# Side-chain changes in a minibinder against dihydrofolate reductase

The target was dihydrofolate reductase from Geothermobacter.

Target sequence: MAKSMSANKKSVVGQSAKPAANNRNLTLTLVAAMTDNGVIGRRGEMPWWLPAELQLFRQLTMGGILIMGRKTFTSLPAPLPGRINLVVSRHLQTAPGRTVCSSLQTALQLAATLPRPVFIVGGAQLYRQALPRCEKMVLSWVEGQPQGDTFFPAIEWSEWEIEREERYSGFRRCFYCRI

Starting minibinder sequence: MLNYLVQYYLYLLNPYFKGKVDIDEGFKEIFEKNDKLTKEEIEFFKENKDKLKKFYKKYLKKL

Backbone model:
């Protein structure tokens, strides 16, 4: 598949294509890295190492709110510094450095009360739940076709417009907004 | 899948720990060298030194 899925911008007189029920101050941005065929992992690991992409992740998210799943959070040695860590889990308890919400909906309600940008940062199940609620995506398209067993959810590209593409060694970074 | 944020932590630590025989030298460099880290990040590393050390050693062979 060519990497031109995002090139099909339509200039259409469309009304209210934005999701309803968004809190007035909440723009939800999904951040992910994947191959052209949607691989985001193999056996719990990413089959690439791209430090420039991770530097851009830091630049994008510093000072913001990160919403993540329990497995993603518990794999970390500690919360990510410089950002508010919201963890979706029915079983973890809130503690210093993390705020636990029982559902994505609760996490979004809490995030809407804070004047910070809000990012969905995985894993796969949280991406699937959150994608219909996102107004923006920042996707890094990693070169190569490694085998994988974990995939990003299907994207209905007719709902998305590319705003910007940046090219780097080993990947390209694309910014999308929902039509 | 966690590995995006795990890789982020490794990216954050690698400039100070990669190739060092004693990881404690990497922490000394972080606390004394003021290049790309914010004050909040430096204080975080001071507060979580042992956890970050254990984490980095666990994943060292995967890089």
């Amino acid at each position: 598949m060519a990497k031109s899925m995002s090139a099909n911008k339509k200039s259409v007189v469309g009304q209210s294509a934005k999701p309803a029920a968004n809190n007035r101050n909440l723009t939800l941005t999904l951040v992910a890295a994947m191959t052209d065929n949607g691989v985001i992992g193999r056996r719990g690991e990413m089959p690439w190492w791209l430090p420039a992409e991770l530097q851009l992740f830091r630049q994008l998210t510093m000072g913001g709110i990160l919403i993540m799943g329990r497995k993603t959070f518990t794999s970390l040695p500690a919360p990510l510094p410089g950002r508010i860590n919201l963890v979706v889990s029915r079983h973890l308890q809130t503690a210093p450095g993390r705020t636990v919400c029982s559902s994505l909906q609760t996490a979004l309600q809490l995030a809407a009360t804070l004047p910070r940008p809000v990012f969905i940062v995985g894993g796969a199940q949280l991406y699937r739940q959150a994608l219909p609620r996102c107004e923006k995506m920042v996707l890094s398209w990693v070169e190569g076709q490694p085998q994988g067993d974990t995939f990003f959810p299907a994207i209905e590209w007719s709902e998305w417009e590319i705003e910007r593409e940046e090219r780097y060694s080993g990947f390209r970074r694309c910014f999308y907004c929902r039509i | 899948m966690l590995n995006y944020l795990v890789q982020y932590y490794l990216y954050l630590l690698n400039p100070y720990f990669k190739g060092k025989v004693d990881i404690d030298e990497g922490f000394k460099e972080i606390f004394e060298k003021n290049d790309k880290l914010t004050k909040e990040e430096i204080e975080f590393f001071k507060e979580n030194k042992d956890k970050l050390k254990k984490f980095y050693k666990k994943y060292l062979k995967k890089l």

All structures and outcomes described here were computed predictions, and binding was never measured.

## The binder loop beside target Arg58

With Leu37→Phe, predicted binding deteriorated relative to the starting design, which remained the parent. Leu37, in a binder loop, had only grazed target Arg58. The candidate could not be placed reliably on the target, so its contacts offered no explanation.

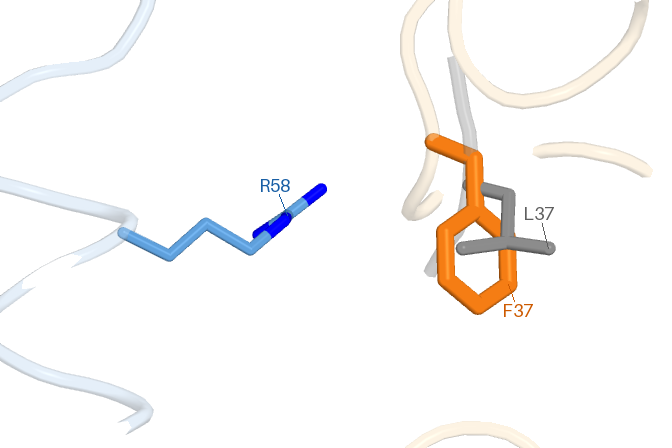
Leu37→Phe near target Arg58, with the old side chain in gray, the new one in orange and target residues in blue. Only one of the repeated predictions is pictured each time, with dashes for its possible hydrogen bonds; some don't hold up in repeat predictions, and the text doesn't count them.

The Lys36→Phe candidate was predicted to perform better than the parent and replaced it. Both residues at this loop position hydrogen-bonded to target Arg58 through their backbone, while binder Tyr8 gained contact with target Leu54. The benefit may therefore have been indirect, arising from how the binder was seated.

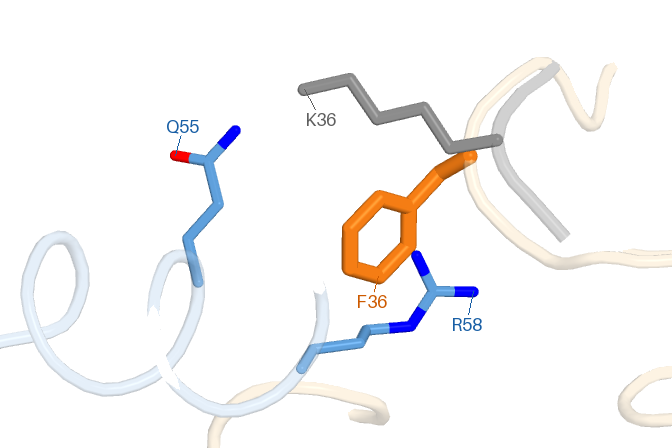
Lys36→Phe with target Gln55 and Arg58.

On the new parent, Leu37→Phe was predicted to weaken binding and was dropped. Like leucine, the ring only brushed target Arg58. Binder Phe36 gained packing against that arginine, but binder Tyr9 lost its packing against target Pro79, and binder Glu41 lost a salt bridge to target Arg83. The losses apparently outweighed the gain.

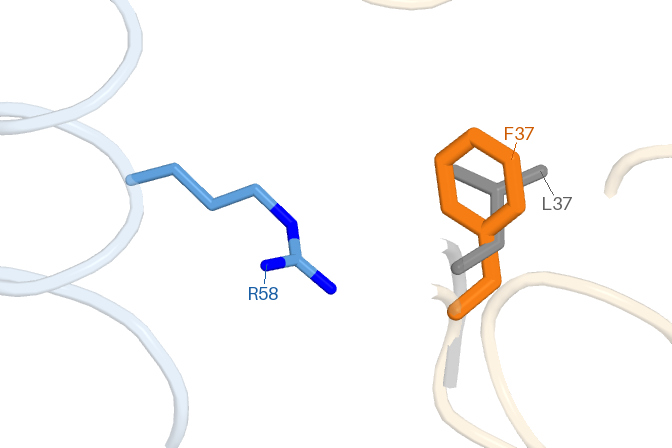
Leu37→Phe beside target Arg58.

## The binder's first helix

The modelled interface for Tyr4→Leu was far worse than that of the parent, and tyrosine stayed. Tyr4 had rested against target Met46, Glu53, Leu54 and Phe57 and hydrogen-bonded to Glu53. The candidate had no dependable pose, but leucine plausibly lacked both the reach and the polar tip to engage that carboxylate.

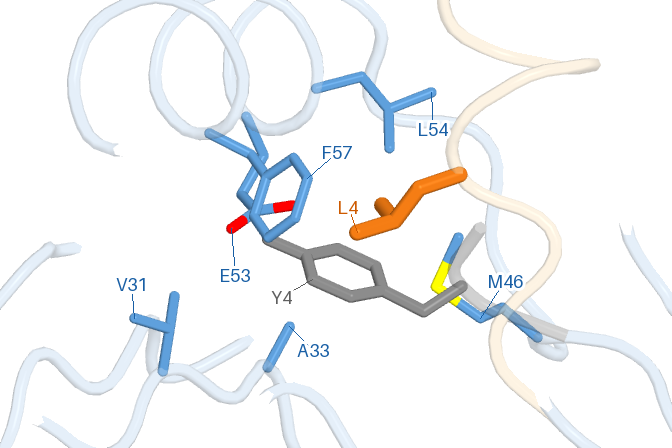
Tyr4→Leu among target Val31, Ala33, Met46, Glu53, Leu54 and Phe57.

With Gln7→Leu, predicted binding deteriorated sharply, and the change was discarded. Gln7 had hydrogen-bonded to the backbone of target Met46 and Trp48 while touching Met46, Trp49 and Leu54. Leucine, although similar in size, has no amide to make those bonds, which may be why no reliable placement emerged.

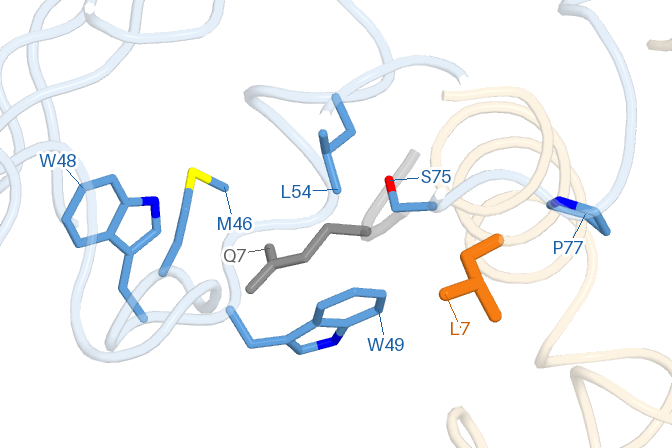
Gln7→Leu, with the candidate laid onto the parent's pose, near target Met46, Trp48, Trp49 and Leu54.

The Gln7→Trp candidate was predicted to perform far worse than the parent, which was kept. Tryptophan still touched target Met46 and Trp49 but gave up the backbone hydrogen bonds and the Leu54 contact. Binder Tyr8 also lost packing against target Leu54 and Arg83, as did binder Tyr9 against target Leu76. Together, the two replacements suggested that hydrophobic bulk could not stand in for a slender hydrogen-bonding side chain here.

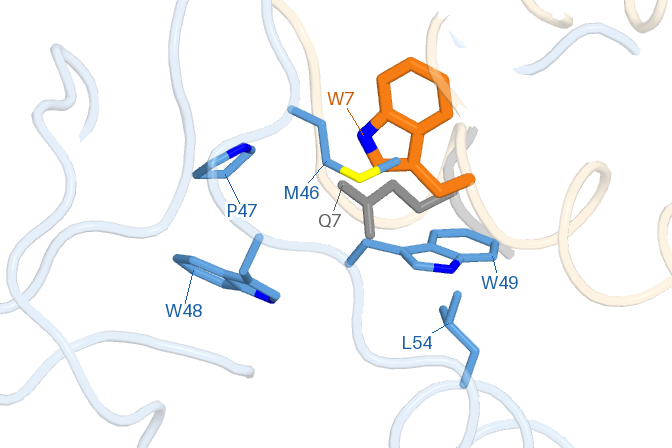
Gln7→Trp with target Met46, Pro47, Trp48, Trp49 and Leu54.

## The target surface around Gln55, Arg58 and Pro81

Phe36→Ala was predicted to weaken binding greatly and was not adopted. The parent's hydrogen bond to target Arg58 came from the backbone, which alanine also has, yet the candidate's pose was uncertain. Since both lysine and phenylalanine had supported that bond, a larger side chain may have helped to position the loop.

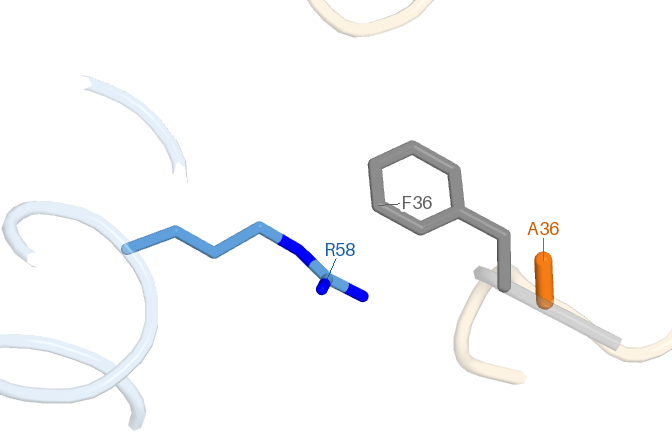
Phe36→Ala beside target Arg58.

For Glu41→Lys, the computed interface was far poorer than the parent's, so glutamate was retained. From the binder's third helix, Glu41 had formed salt bridges with target Arg58 and Arg83 and leaned on Pro81. The candidate gave no trustworthy pose, probably because the change set a positive charge against the arginines.

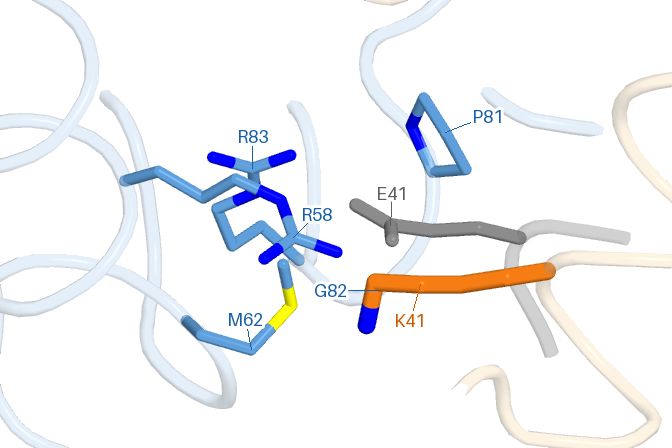
Glu41→Lys, with the candidate laid onto the parent's pose, near target Arg58, Pro81 and Arg83.

With Tyr11→Phe, expected binding declined, and the parent stood. Either ring at this first-helix position contacted target Pro51, Leu54 and Gln55. Elsewhere, binder Tyr8 lost contact with target Leu54, and binder Glu41 lost its salt bridge to target Arg83. The local contacts did not show why removing the hydroxyl had these effects.

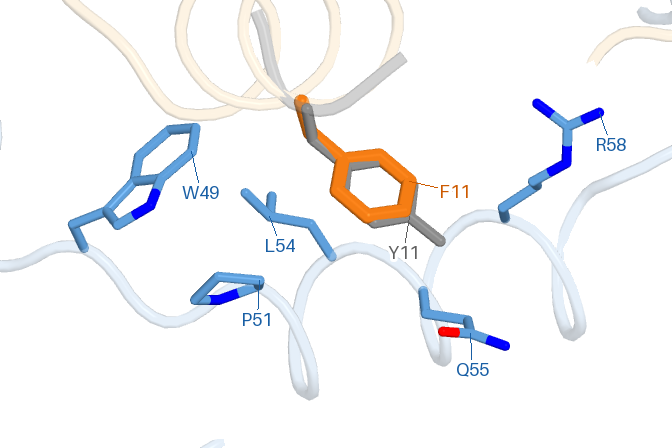
Tyr11→Phe with target Trp49, Pro51, Leu54, Gln55 and Arg58.

The Phe44→Ser candidate was predicted to outperform the parent and was carried forward. Phe44, in the third helix, had lain against target Ala78, Pro79 and Pro81, whereas serine reached only Pro81. Binder Phe36 meanwhile gained packing against target Arg58. The smaller residue may have let neighbouring parts of the binder settle more favorably, despite covering less of the target itself.

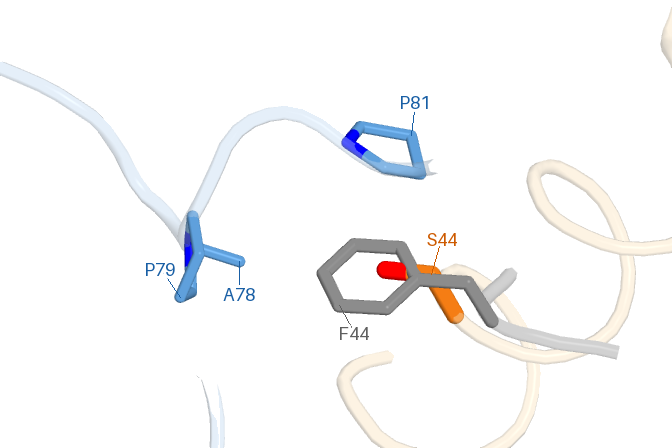
Phe44→Ser with target Ala78, Pro79 and Pro81.

## The binder's N-terminal end

Leu2→Ile was predicted to strengthen binding, and this candidate became the parent. In the N-terminal loop, Leu2 had contacted target Lys71 and Thr72. Ile2 instead lay against target Glu45, Met46 and Pro47 and made a backbone-to-backbone hydrogen bond with Arg42. Binder Met1 gained contacts with target Gly41, Arg42 and Thr150, although binder Leu12 and Glu40 lost packing against target Arg58 and Gly82, respectively. Isoleucine branches next to the backbone and tends to favor extended conformations, which may have encouraged this rearrangement.

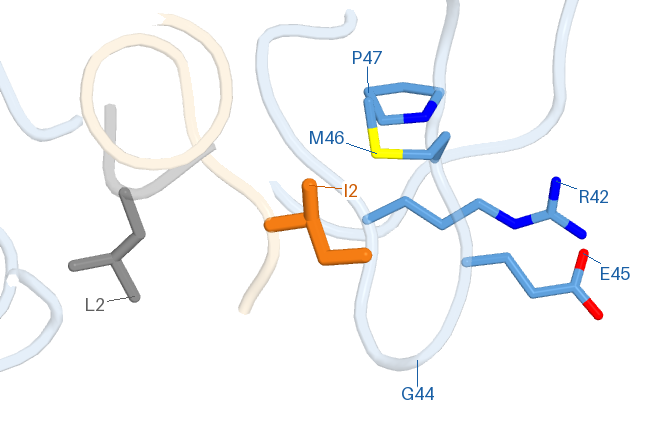
Leu2→Ile, with the old binder laid onto the new pose, near target Arg42, Glu45, Met46 and Pro47.

The modelled interface for Tyr4→Arg was about equal to that of the parent, which was kept. Tyr4 had contacted target Val31, Ala33, Glu53, Leu54 and Phe57. Arginine preserved the packing against Ala33, Leu54 and Phe57, replaced the Glu53 hydrogen bond with a salt bridge, and both touched Ala32 and bonded to its backbone. Binder Gln7 lost contact with target Pro47. Set beside the leucine result, this suggested that length and a polar partner for Glu53 mattered more than aromaticity.

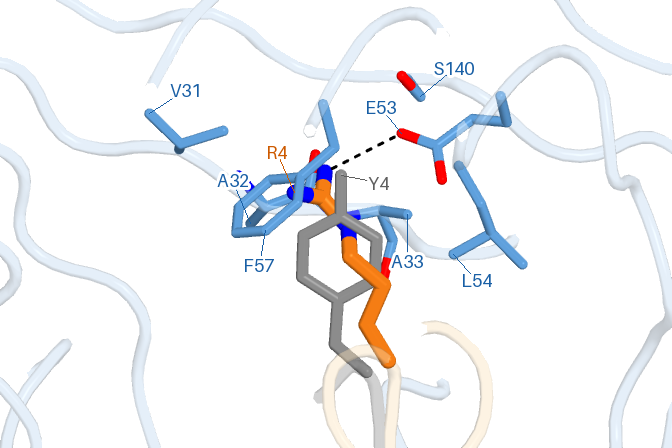
Tyr4→Arg among target Val31, Ala32, Ala33, Glu53, Leu54 and Phe57.

## The flanks of the interface

With Leu37→Ile, predicted binding fell steeply, and leucine remained. Both isomers made only glancing contact with target Arg58, so the contacts did not explain the result. Branching near the backbone may have been unsuitable for this loop.

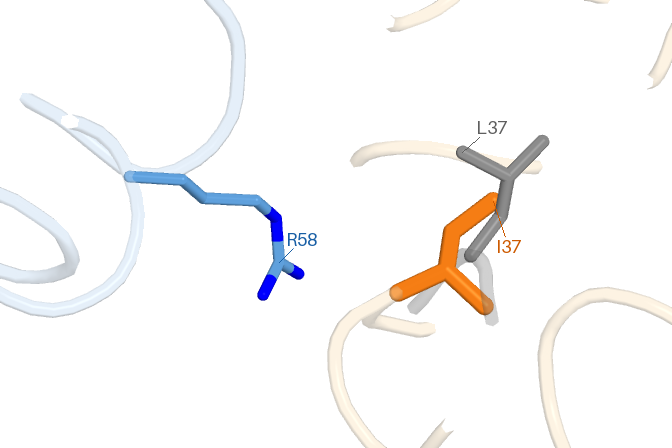
Leu37→Ile beside target Arg58.

The Lys62→Asn candidate was predicted to perform on par with the parent and did not replace it. At the end of the third helix, both residues hydrogen-bonded to the backbone of target Gly44. Asparagine traded packing against Gly44 for Met46, and binder Glu40 regained packing against target Gly82. A positive charge thus seemed dispensable here.

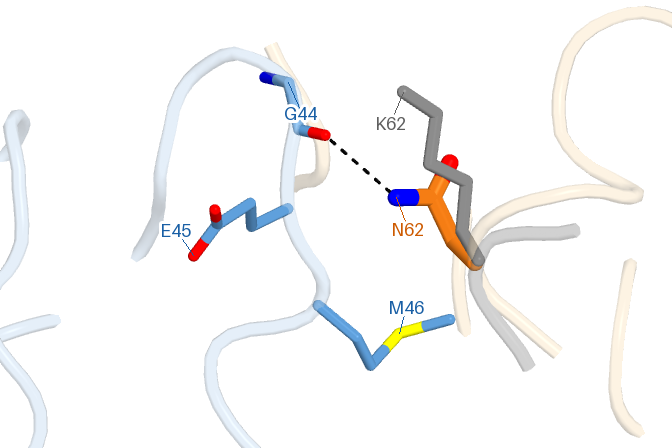
Lys62→Asn with target Gly44, Glu45 and Met46.

Leu37→Gln was predicted to weaken binding and was set aside. Glutamine skimmed target Arg58 as leucine had, but binder Phe36 lost its packing against that residue. With aromatic, β-branched and polar replacements all faring worse, leucine's role may have been to shape the binder's own loop.

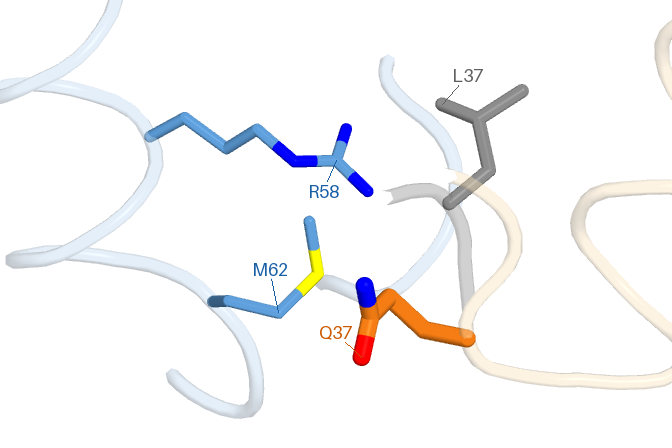
Leu37→Gln, with the old binder laid onto the new pose, near target Arg58 and Met62.

For Tyr11→Val, the computed interface was worse than the parent's, and tyrosine was retained. Valine kept the contacts with target Pro51, Leu54 and Gln55 and added Trp49. Binder Tyr4 gained contact with target Ala32, and binder Gln7 gained contact with target Trp49 and a bond to the Trp48 backbone. However, binder Met1 lost target Gly41 and Arg42, and binder Ile2 lost target Met46. Both replacements of Tyr11 therefore cost contacts elsewhere, suggesting that tyrosine helped to orient the first helix.

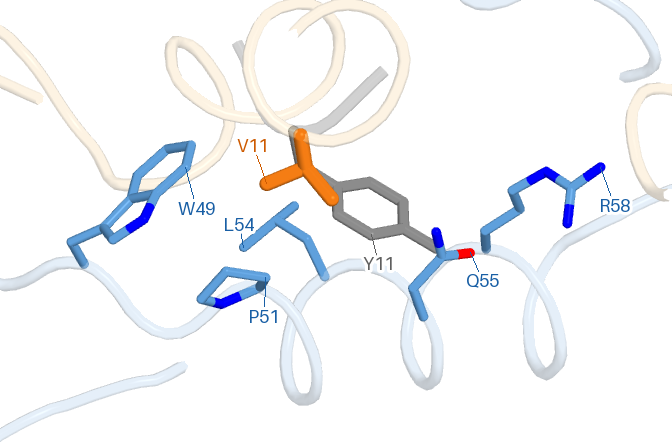
Tyr11→Val with target Trp49, Pro51, Leu54, Gln55 and Arg58.

## The interface as a whole

The best design combined Lys36→Phe, Phe44→Ser and Leu2→Ile. Its interface was modelled with confidence, and it was predicted to bind far better than the starting design.

Final sequence: MINYLVQYYLYLLNPYFKGKVDIDEGFKEIFEKNDFLTKEEIESFKENKDKLKKFYKKYLKKL

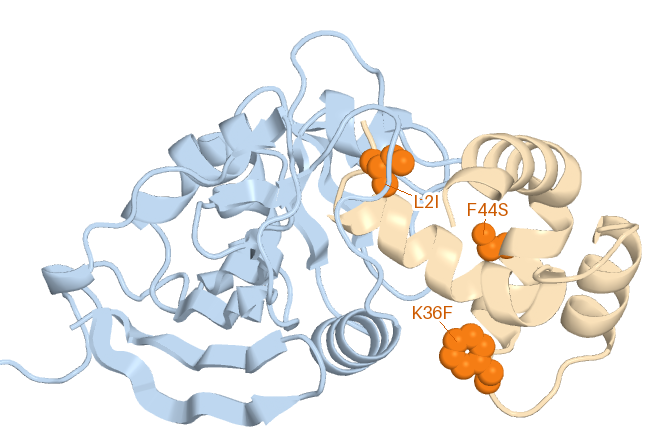
The final complex, with the target in pale blue, the binder in pale orange and the side chains that differ from the start as orange spheres.

The predictions favored a first helix that combined packing with well-placed polar groups. On the binder, this meant tyrosine or arginine at position 4 to reach target Glu53, glutamine at position 7 to bond with target Trp48, and tyrosine at position 11. Binder Leu5, Tyr8 and Tyr9 also made broad contact around target Phe57, Leu76 and Leu80, although they were never varied.

Outside that helix, the predictions favored an acidic residue at binder position 41 facing target Arg58 and Arg83, with Phe36 and Leu37 in the nearby binder loop. They also preferred isoleucine at position 2 and the small serine at position 44, while position 62 accepted lysine or asparagine. They argued against leucine at position 4, hydrophobic replacements at 7, phenylalanine or valine at 11, alanine at 36, charge reversal at 41, and even a conservative replacement of Leu37.